The target is a ribbon-helix-helix DNA binding domain protein from Rogerhendrixvirus, or possibly one domain of it.

Target sequence: MTQRGKTKPHSVRTTESMWLSAKRRADDEGVTMGHMITELMEGYARGLMDLPKTAAGKSTAKREPKHSVRTTDELWASASRRANSEGITMNDVVEGILGGYTRGLMNLPKVTKTFVATKAAS

Starting binder, a 66-residue minibinder: DIIFIVIIRTEFSLYINGRPVVRAATLILILSRREFIRYIRRNLGGGSRQNRRDRRRAYRVLRAAQ

Structure prediction before any mutation:
Amino acid sequence: MTQRGKTKPHSVRTTESMWLSAKRRADDEGVTMGHMITELMEGYARGLMDLPKTAAGKSTAKREPKHSVRTTDELWASASRRANSEGITMNDVVEGILGGYTRGLMNLPKVTKTFVATKAAS
Amino acid sequence: DIIFIVIIRTEFSLYINGRPVVRAATLILILSRREFIRYIRRNLGGGSRQNRRDRRRAYRVLRAAQ
Repeated sequence: MTQRGKTKPHSVRTTESMWLSAKRRADDEGVTMGHMITELMEGYARGLMDLPKTAAGKSTAKREPKHSVRTTDELWASASRRANSEGITMNDVVEGILGGYTRGLMNLPKVTKTFVATKAAS
Repeated sequence: DIIFIVIIRTEFSLYINGRPVVRAATLILILSRREFIRYIRRNLGGGSRQNRRDRRRAYRVLRAAQ
């Protein structure tokens, strides 16, 4: 995780509720918020997935604590190019990721491990 | 002789023309008791919630297979 180019903090605004809802799923899947956001942002930037349609992610509710998302400048710029073409801000992108991930509309690769003990035939 | 089987299934979600597509890959490890204990320590030792759950399940299987 930590060896691919320099990451820098990027400020985003989201409600505490939106952040914590996504964090609950991230904790359950054993990933950090930073990992989840950057993986899904890369998928968005590469055109592999679309954000869910949300009509008013930036409503009048102004309880928006700032959060920091660490990405490389290259990833942020790439996602920003797509966001600009869609007429949305990078804050909209991150909120779309949080909402989509919370709702199960956006997913990281899922790894499931099963353990079985059995007698060898001998 | 008791063997331990670890089945690792990875599901990938991709979009093709806006349509979600799910693909999966499966890896199967067949391990002795000693190798299974080593696997648990080396691969499930992290502090993540998923690793803790997997570690608990693995140890439960190990204990039940006396």

The site centres on a strand near the target's C-terminus, running from K110 to K119. The binder's first strand pairs with it through backbone hydrogen bonds, while side chains from the binder's helices gather around target F115.

All structures and effects here come from computational prediction, not measurement. Each trial adds a mutation to the reference, the best design so far, which at first is the starting binder.

## Trial 1: Y39Q

Q: Binder Y39, in the first helix, grazes target K113 and F115. If Y39Q were made, would binding suffer?

A: No, it is predicted to hold steady. Glutamine makes no lasting target contact, and the salt bridge from binder D54 to target K113 also disappears. Neither seems essential, and the reference stays.

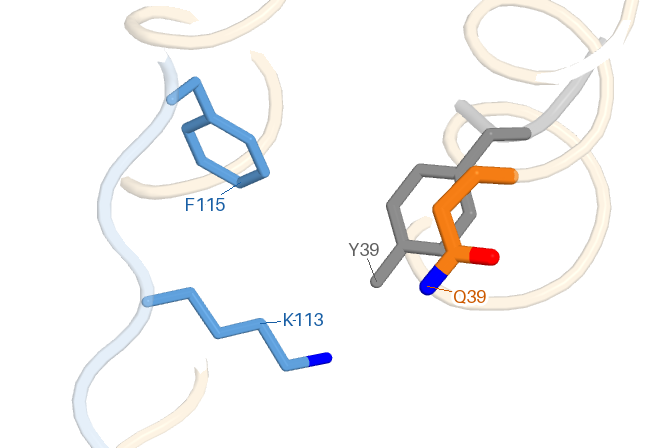
Y39Q beside target K113 and F115, with the old side chain gray, the new one orange and target residues blue. Each close-up shows one of several predicted models, with close polar atoms joined by dashes; the discussion ignores those that don't recur across predictions.

## Trial 2: Q50R

Q: Binder Q50, in the second helix, has no stable contact with the target. Is Q50R harmful or helpful?

A: Neither, according to the prediction. Arginine brushes target E29 and V31, but its positive charge finds no steady salt bridge, which may be why the extra reach earns nothing.

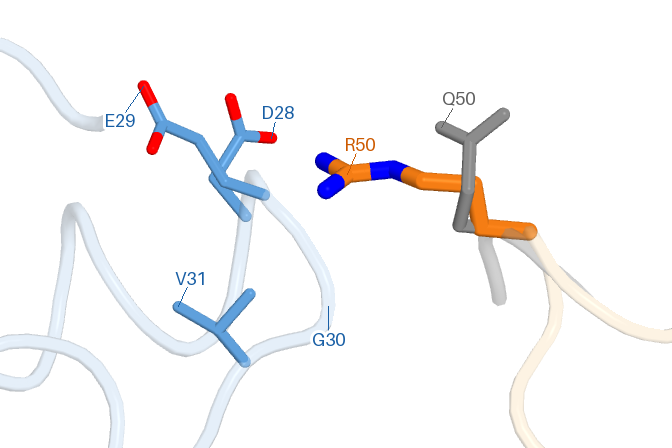
Q50R with target D28, E29, G30 and V31.

## Trial 3: S13D

Q: Binder S13, in the first strand, rests against target N107. Suppose the budget covers only variants that improve binding. Does S13D qualify?

A: It doesn't; computed binding is flat. Aspartate keeps the contact and adds a hydrogen bond to target N107. That bond may only repay the cost of drawing a charged group away from water.

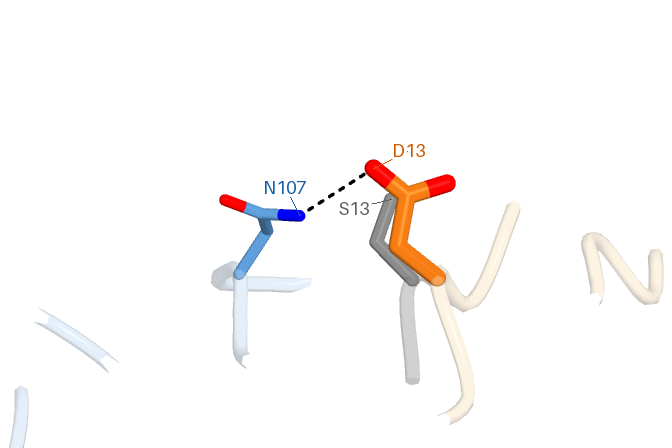
S13D near target N107, with the old binder overlaid on the new pose.

## Trial 4: F36Y

Q: Binder F36, in the first helix, lies against target F115. Does F36Y compromise binding relative to the reference?

A: No, the two match in the prediction. Tyrosine meets target F115 too, so the shared aromatic ring probably does the work, with the hydroxyl simply tolerated.

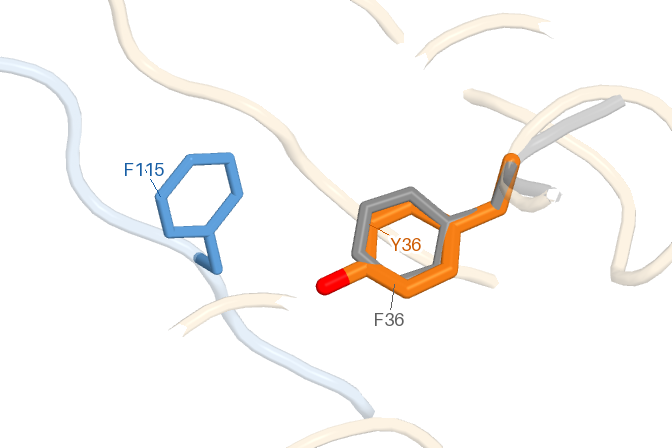
F36Y at target F115, with the old binder superposed on the new pose.

## Trial 5: R49K

Q: Binder R49, in the second helix, skims target D27, D28 and G30. Would you expect R49K to help the binder engage?

A: No, modelled engagement seems unaffected. Lysine keeps the positive charge but loses even those light contacts, suggesting that this acidic patch was contributing little.

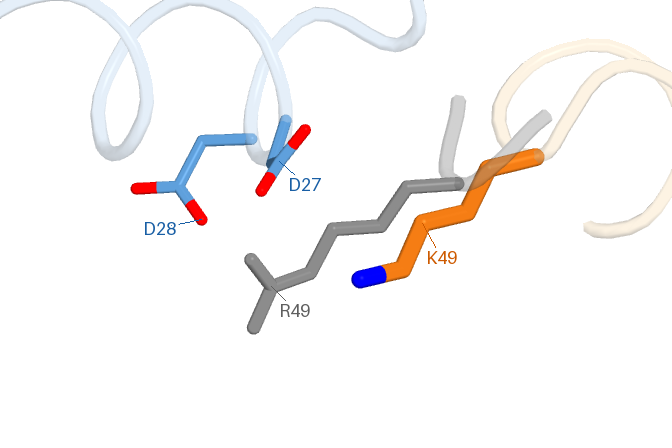
R49K with target D27 and D28.

## Trial 6: F4H

Q: Binder F4, in the first strand, leans on target A117. Would binding suffer with F4H?

A: No, it is expected to stay level. The smaller, more polar histidine only grazes target V116 and A117, so a large hydrophobic ring appears optional here.

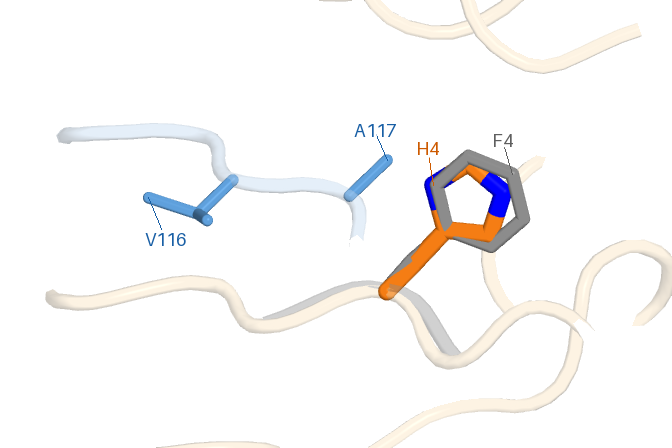
F4H beside target V116 and A117, with the old binder laid over the new pose.

## Trial 7: F12I

Q: Binder F12, further along that strand, sits against target P109. Does F12I harm or help?

A: Apparently neither, as modelled. Isoleucine makes only glancing contact with target P109. Aromatic rings often stack well on proline, but in this pose the pairing seems worth little, and the reference keeps F12.

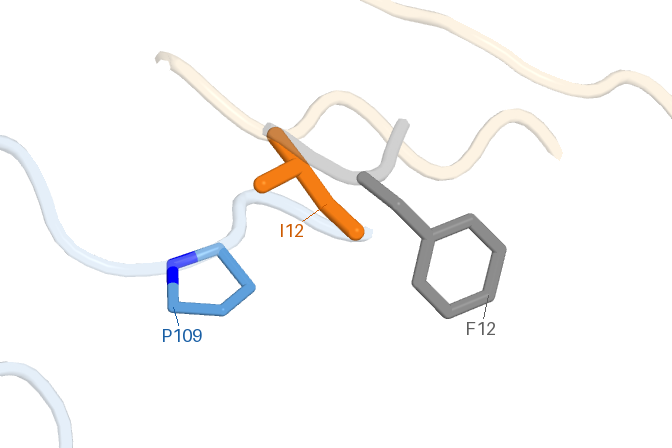
F12I next to target P109.

## Trial 8: E11V

Q: Binder E11 shares a backbone hydrogen bond with target K110. If only gains in binding are worth keeping, does E11V make the cut?

A: It doesn't; predicted binding stays where it was. Valine preserves the bond, which needs only main-chain atoms. The glutamate's negative charge seems to have offered little, despite the neighbouring lysine.

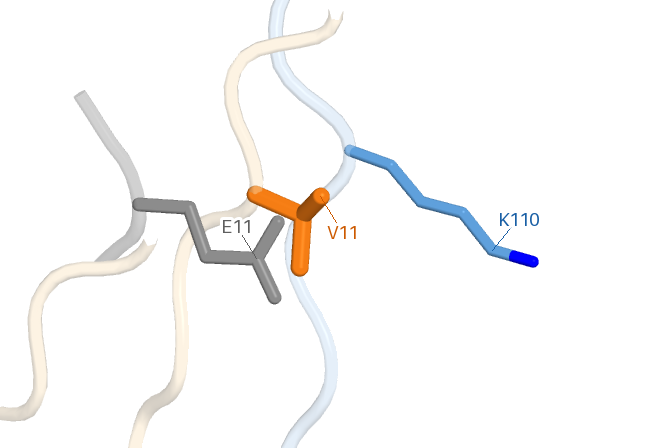
E11V opposite target K110.

## Trial 9: T10V

Q: Binder T10, also in the first strand, nestles against target V111. Does T10V weaken binding compared with the reference?

A: No, it is computed to be on a par. Valine has nearly the same shape, with a methyl in place of the hydroxyl, and still meets target V111. Shape may matter more than polarity here.

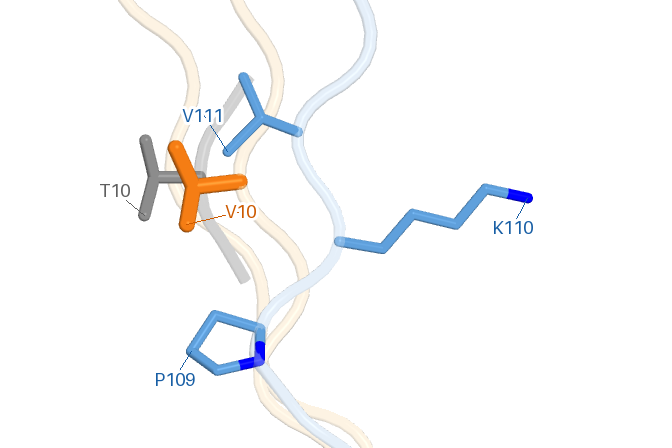
T10V with target P109, K110 and V111.

## Trial 10: T10I

Q: The reference still has T10 against target V111. Should the larger side chain of T10I help engagement?

A: No, the prediction is essentially unchanged. Isoleucine also rests on target V111. Threonine, valine and isoleucine all branch at the beta carbon and suit strands, which may explain why they are interchangeable in this pose.

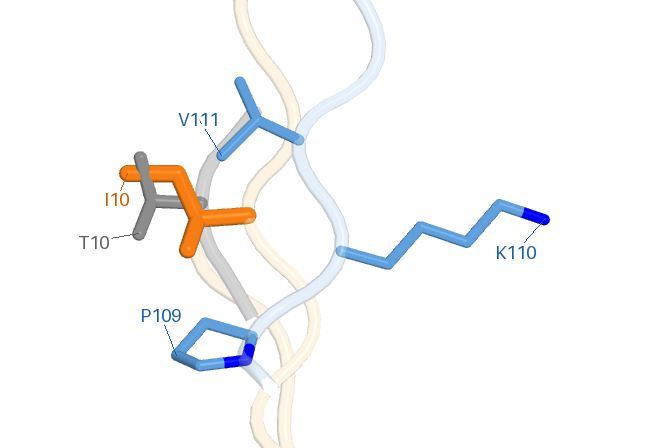
T10I with target P109, K110 and V111.

## Trial 11: L14V

Q: Binder L14, in the first strand, just reaches target L48. If it were shortened by L14V, would binding suffer?

A: No, it should hold steady by the prediction. Valine brushes target L48 as well, and with so little contact there was probably little to lose.

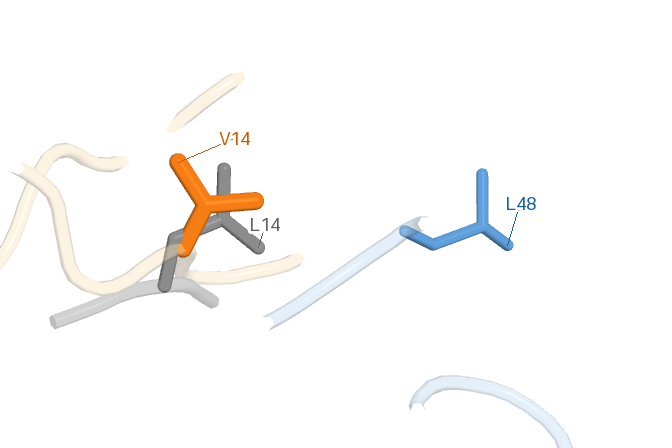
L14V near target L48, with the old binder overlaid on the new pose.

## Trial 12: R53K

Q: Binder R53, in the second helix, makes no lasting target contact. Is R53K a help or a hindrance?

A: Neither, the prediction suggests. Lysine also stays clear of the target, as might be expected when one positive side chain replaces another outside the interface.

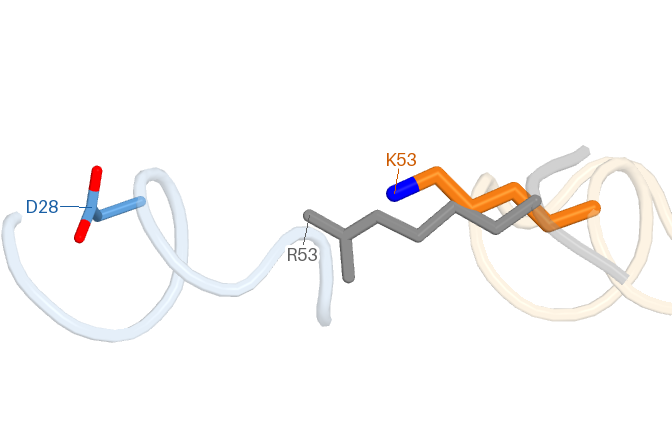
R53K with target D28.

## Trial 13: Q50N

Q: Binder Q50 remains without a steady partner on the target. With room only for improvements, does Q50N earn a place?

A: It doesn't; modelled binding is flat. The shorter amide finds no partner either. Together with Q50R, this suggests a peripheral position, and the starting binder is still the reference.

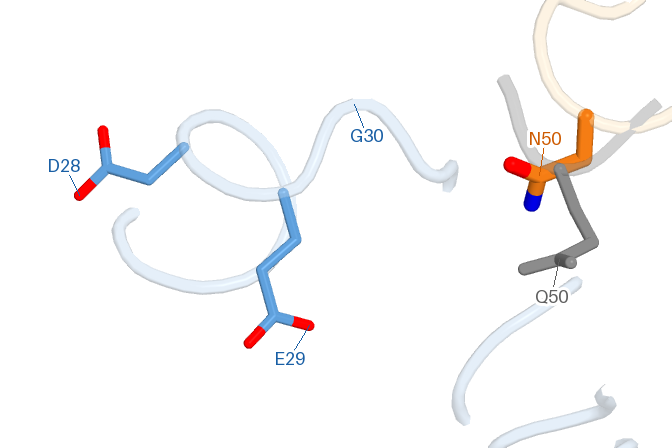
Q50N with target D28, E29 and G30.

## Trial 14: I7T

Q: Binder I7, midway along the paired strand, forms a backbone hydrogen bond with target T114. Does I7T compromise binding relative to the reference?

A: No, it is a large predicted improvement, and it becomes the reference. Threonine keeps the same backbone bond, and the differences appear further along. Binder T10 moves from target V111 to P109, while binder F12 gains contact with L40 and G43 on a target helix.

The complex seems to settle into an arrangement that buries the F12 ring better. A small polar side chain may also suit the neighbourhood of target T114, but the contacts at position 7 do not explain the shift.

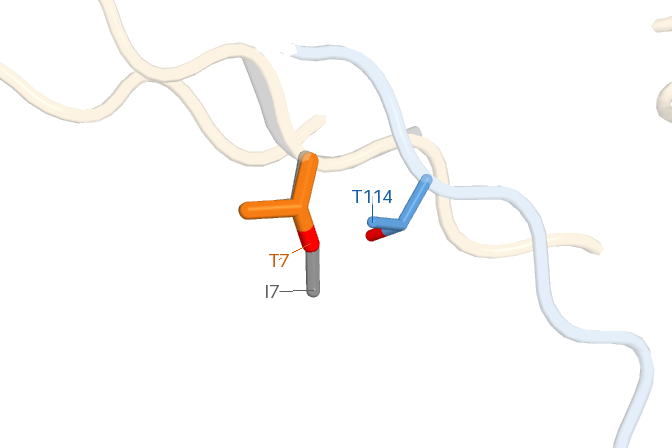
I7T opposite target T114, with the old binder superposed on the new pose.

## Trial 15: L44W

Q: Binder L44, in a loop, lies against target K113 and F115. Would you expect L44W to help the I7T reference engage?

A: No, computed engagement is much the same. Tryptophan touches the same residues, while the salt bridge from binder D54 to target K113 is lost. Its bulk seems to bring no net benefit, so L44 stays.

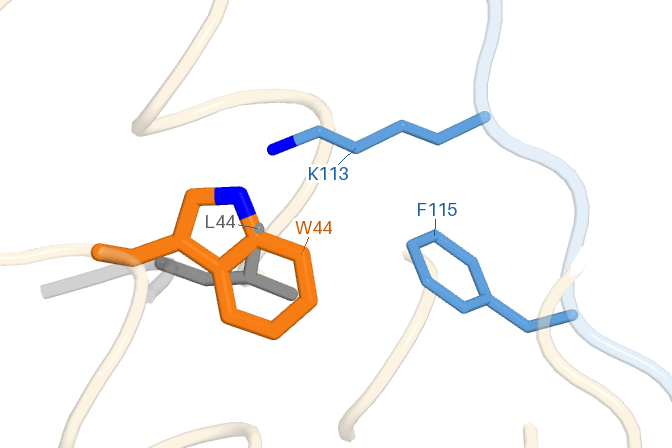
L44W against target K113 and F115.

## Trial 16: L14F

Q: In the I7T reference, binder L14 rests on target M49 and D50. If L14F were made, would binding suffer?

A: No, it is predicted to improve, and I7T/L14F becomes the reference. Phenylalanine keeps those contacts and extends to target M106. Flexible methionine side chains fit well around aromatic rings, so fuller hydrophobic packing is the likely reason. The neutral L14V result came before I7T, when this position was scarcely engaged.

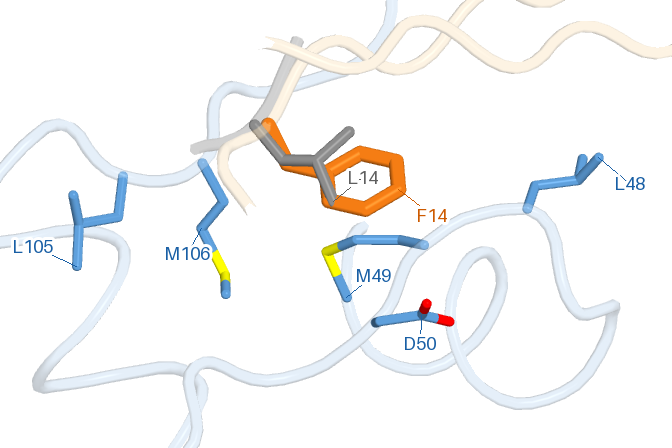
L14F among target L48, M49, D50, L105 and M106.

## Trial 17: V61I

Q: Binder V61, in the second helix, contacts target F115, V116 and A117. Is V61I harmful or helpful?

A: Neither, apparently, in the prediction. Isoleucine stays against target F115 and A117 but loses V116. Valine probably fills this space well enough, and the reference keeps it.

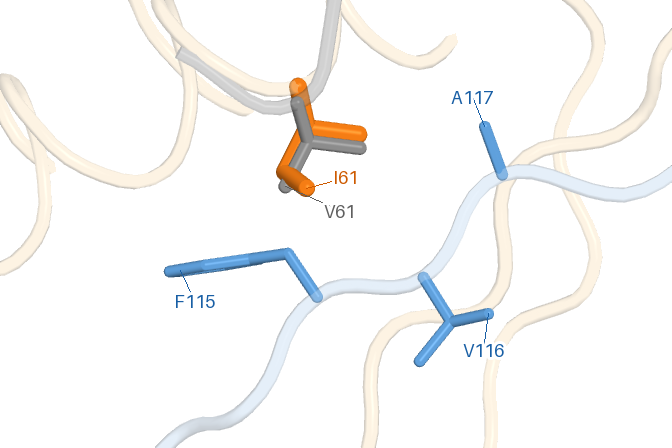
V61I beside target F115, V116 and A117.

## What the target wants

The best design is I7T/L14F. It is predicted to bind far better than the start, and its interface is modelled with confidence.

Final sequence: DIIFIVTIRTEFSFYINGRPVVRAATLILILSRREFIRYIRRNLGGGSRQNRRDRRRAYRVLRAAQ

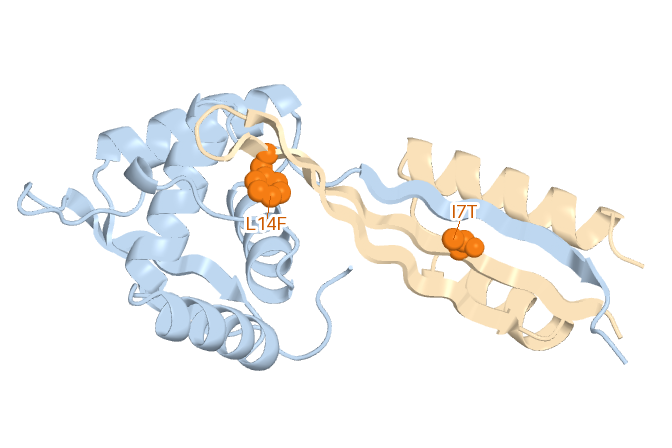
The whole final complex, with the target pale blue, the binder pale orange and the side chains that differ from the start as orange spheres.

The predictions favor a long strand pairing. Alternating binder residues from D1 to Y15 make backbone hydrogen bonds along the target from A120 back to L105. Side chains can matter even where the contact is through backbone: threonine is strongly preferred to isoleucine at binder position 7.

They also favor hydrophobic rings at the strand's far end. Binder F12 lies among target L40, G43, L48, M49 and P109, while F14 meets target M49, D50 and M106 and outperforms leucine. Replacing F12 was neutral only in the earlier pose and was not retested. Nearby, binder R23 forms a salt bridge with target D50 and joins binder A25 against target L48, though neither was varied.

Target F115 anchors the other patch, surrounded by binder V6, F36, L44, D54, R57, A58 and V61. Either aromatic tried serves at position 36, and leucine and valine suffice at 44 and 61.

No mutation is predicted to be clearly harmful, so what to avoid is mostly wasted effort: extra bulk around target F115, polar swaps at peripheral binder positions 49, 50 and 53, and reliance on a lone added hydrogen bond. The predictions favor keeping the strand paired, with threonine at position 7 and aromatic packing against the target's methionines.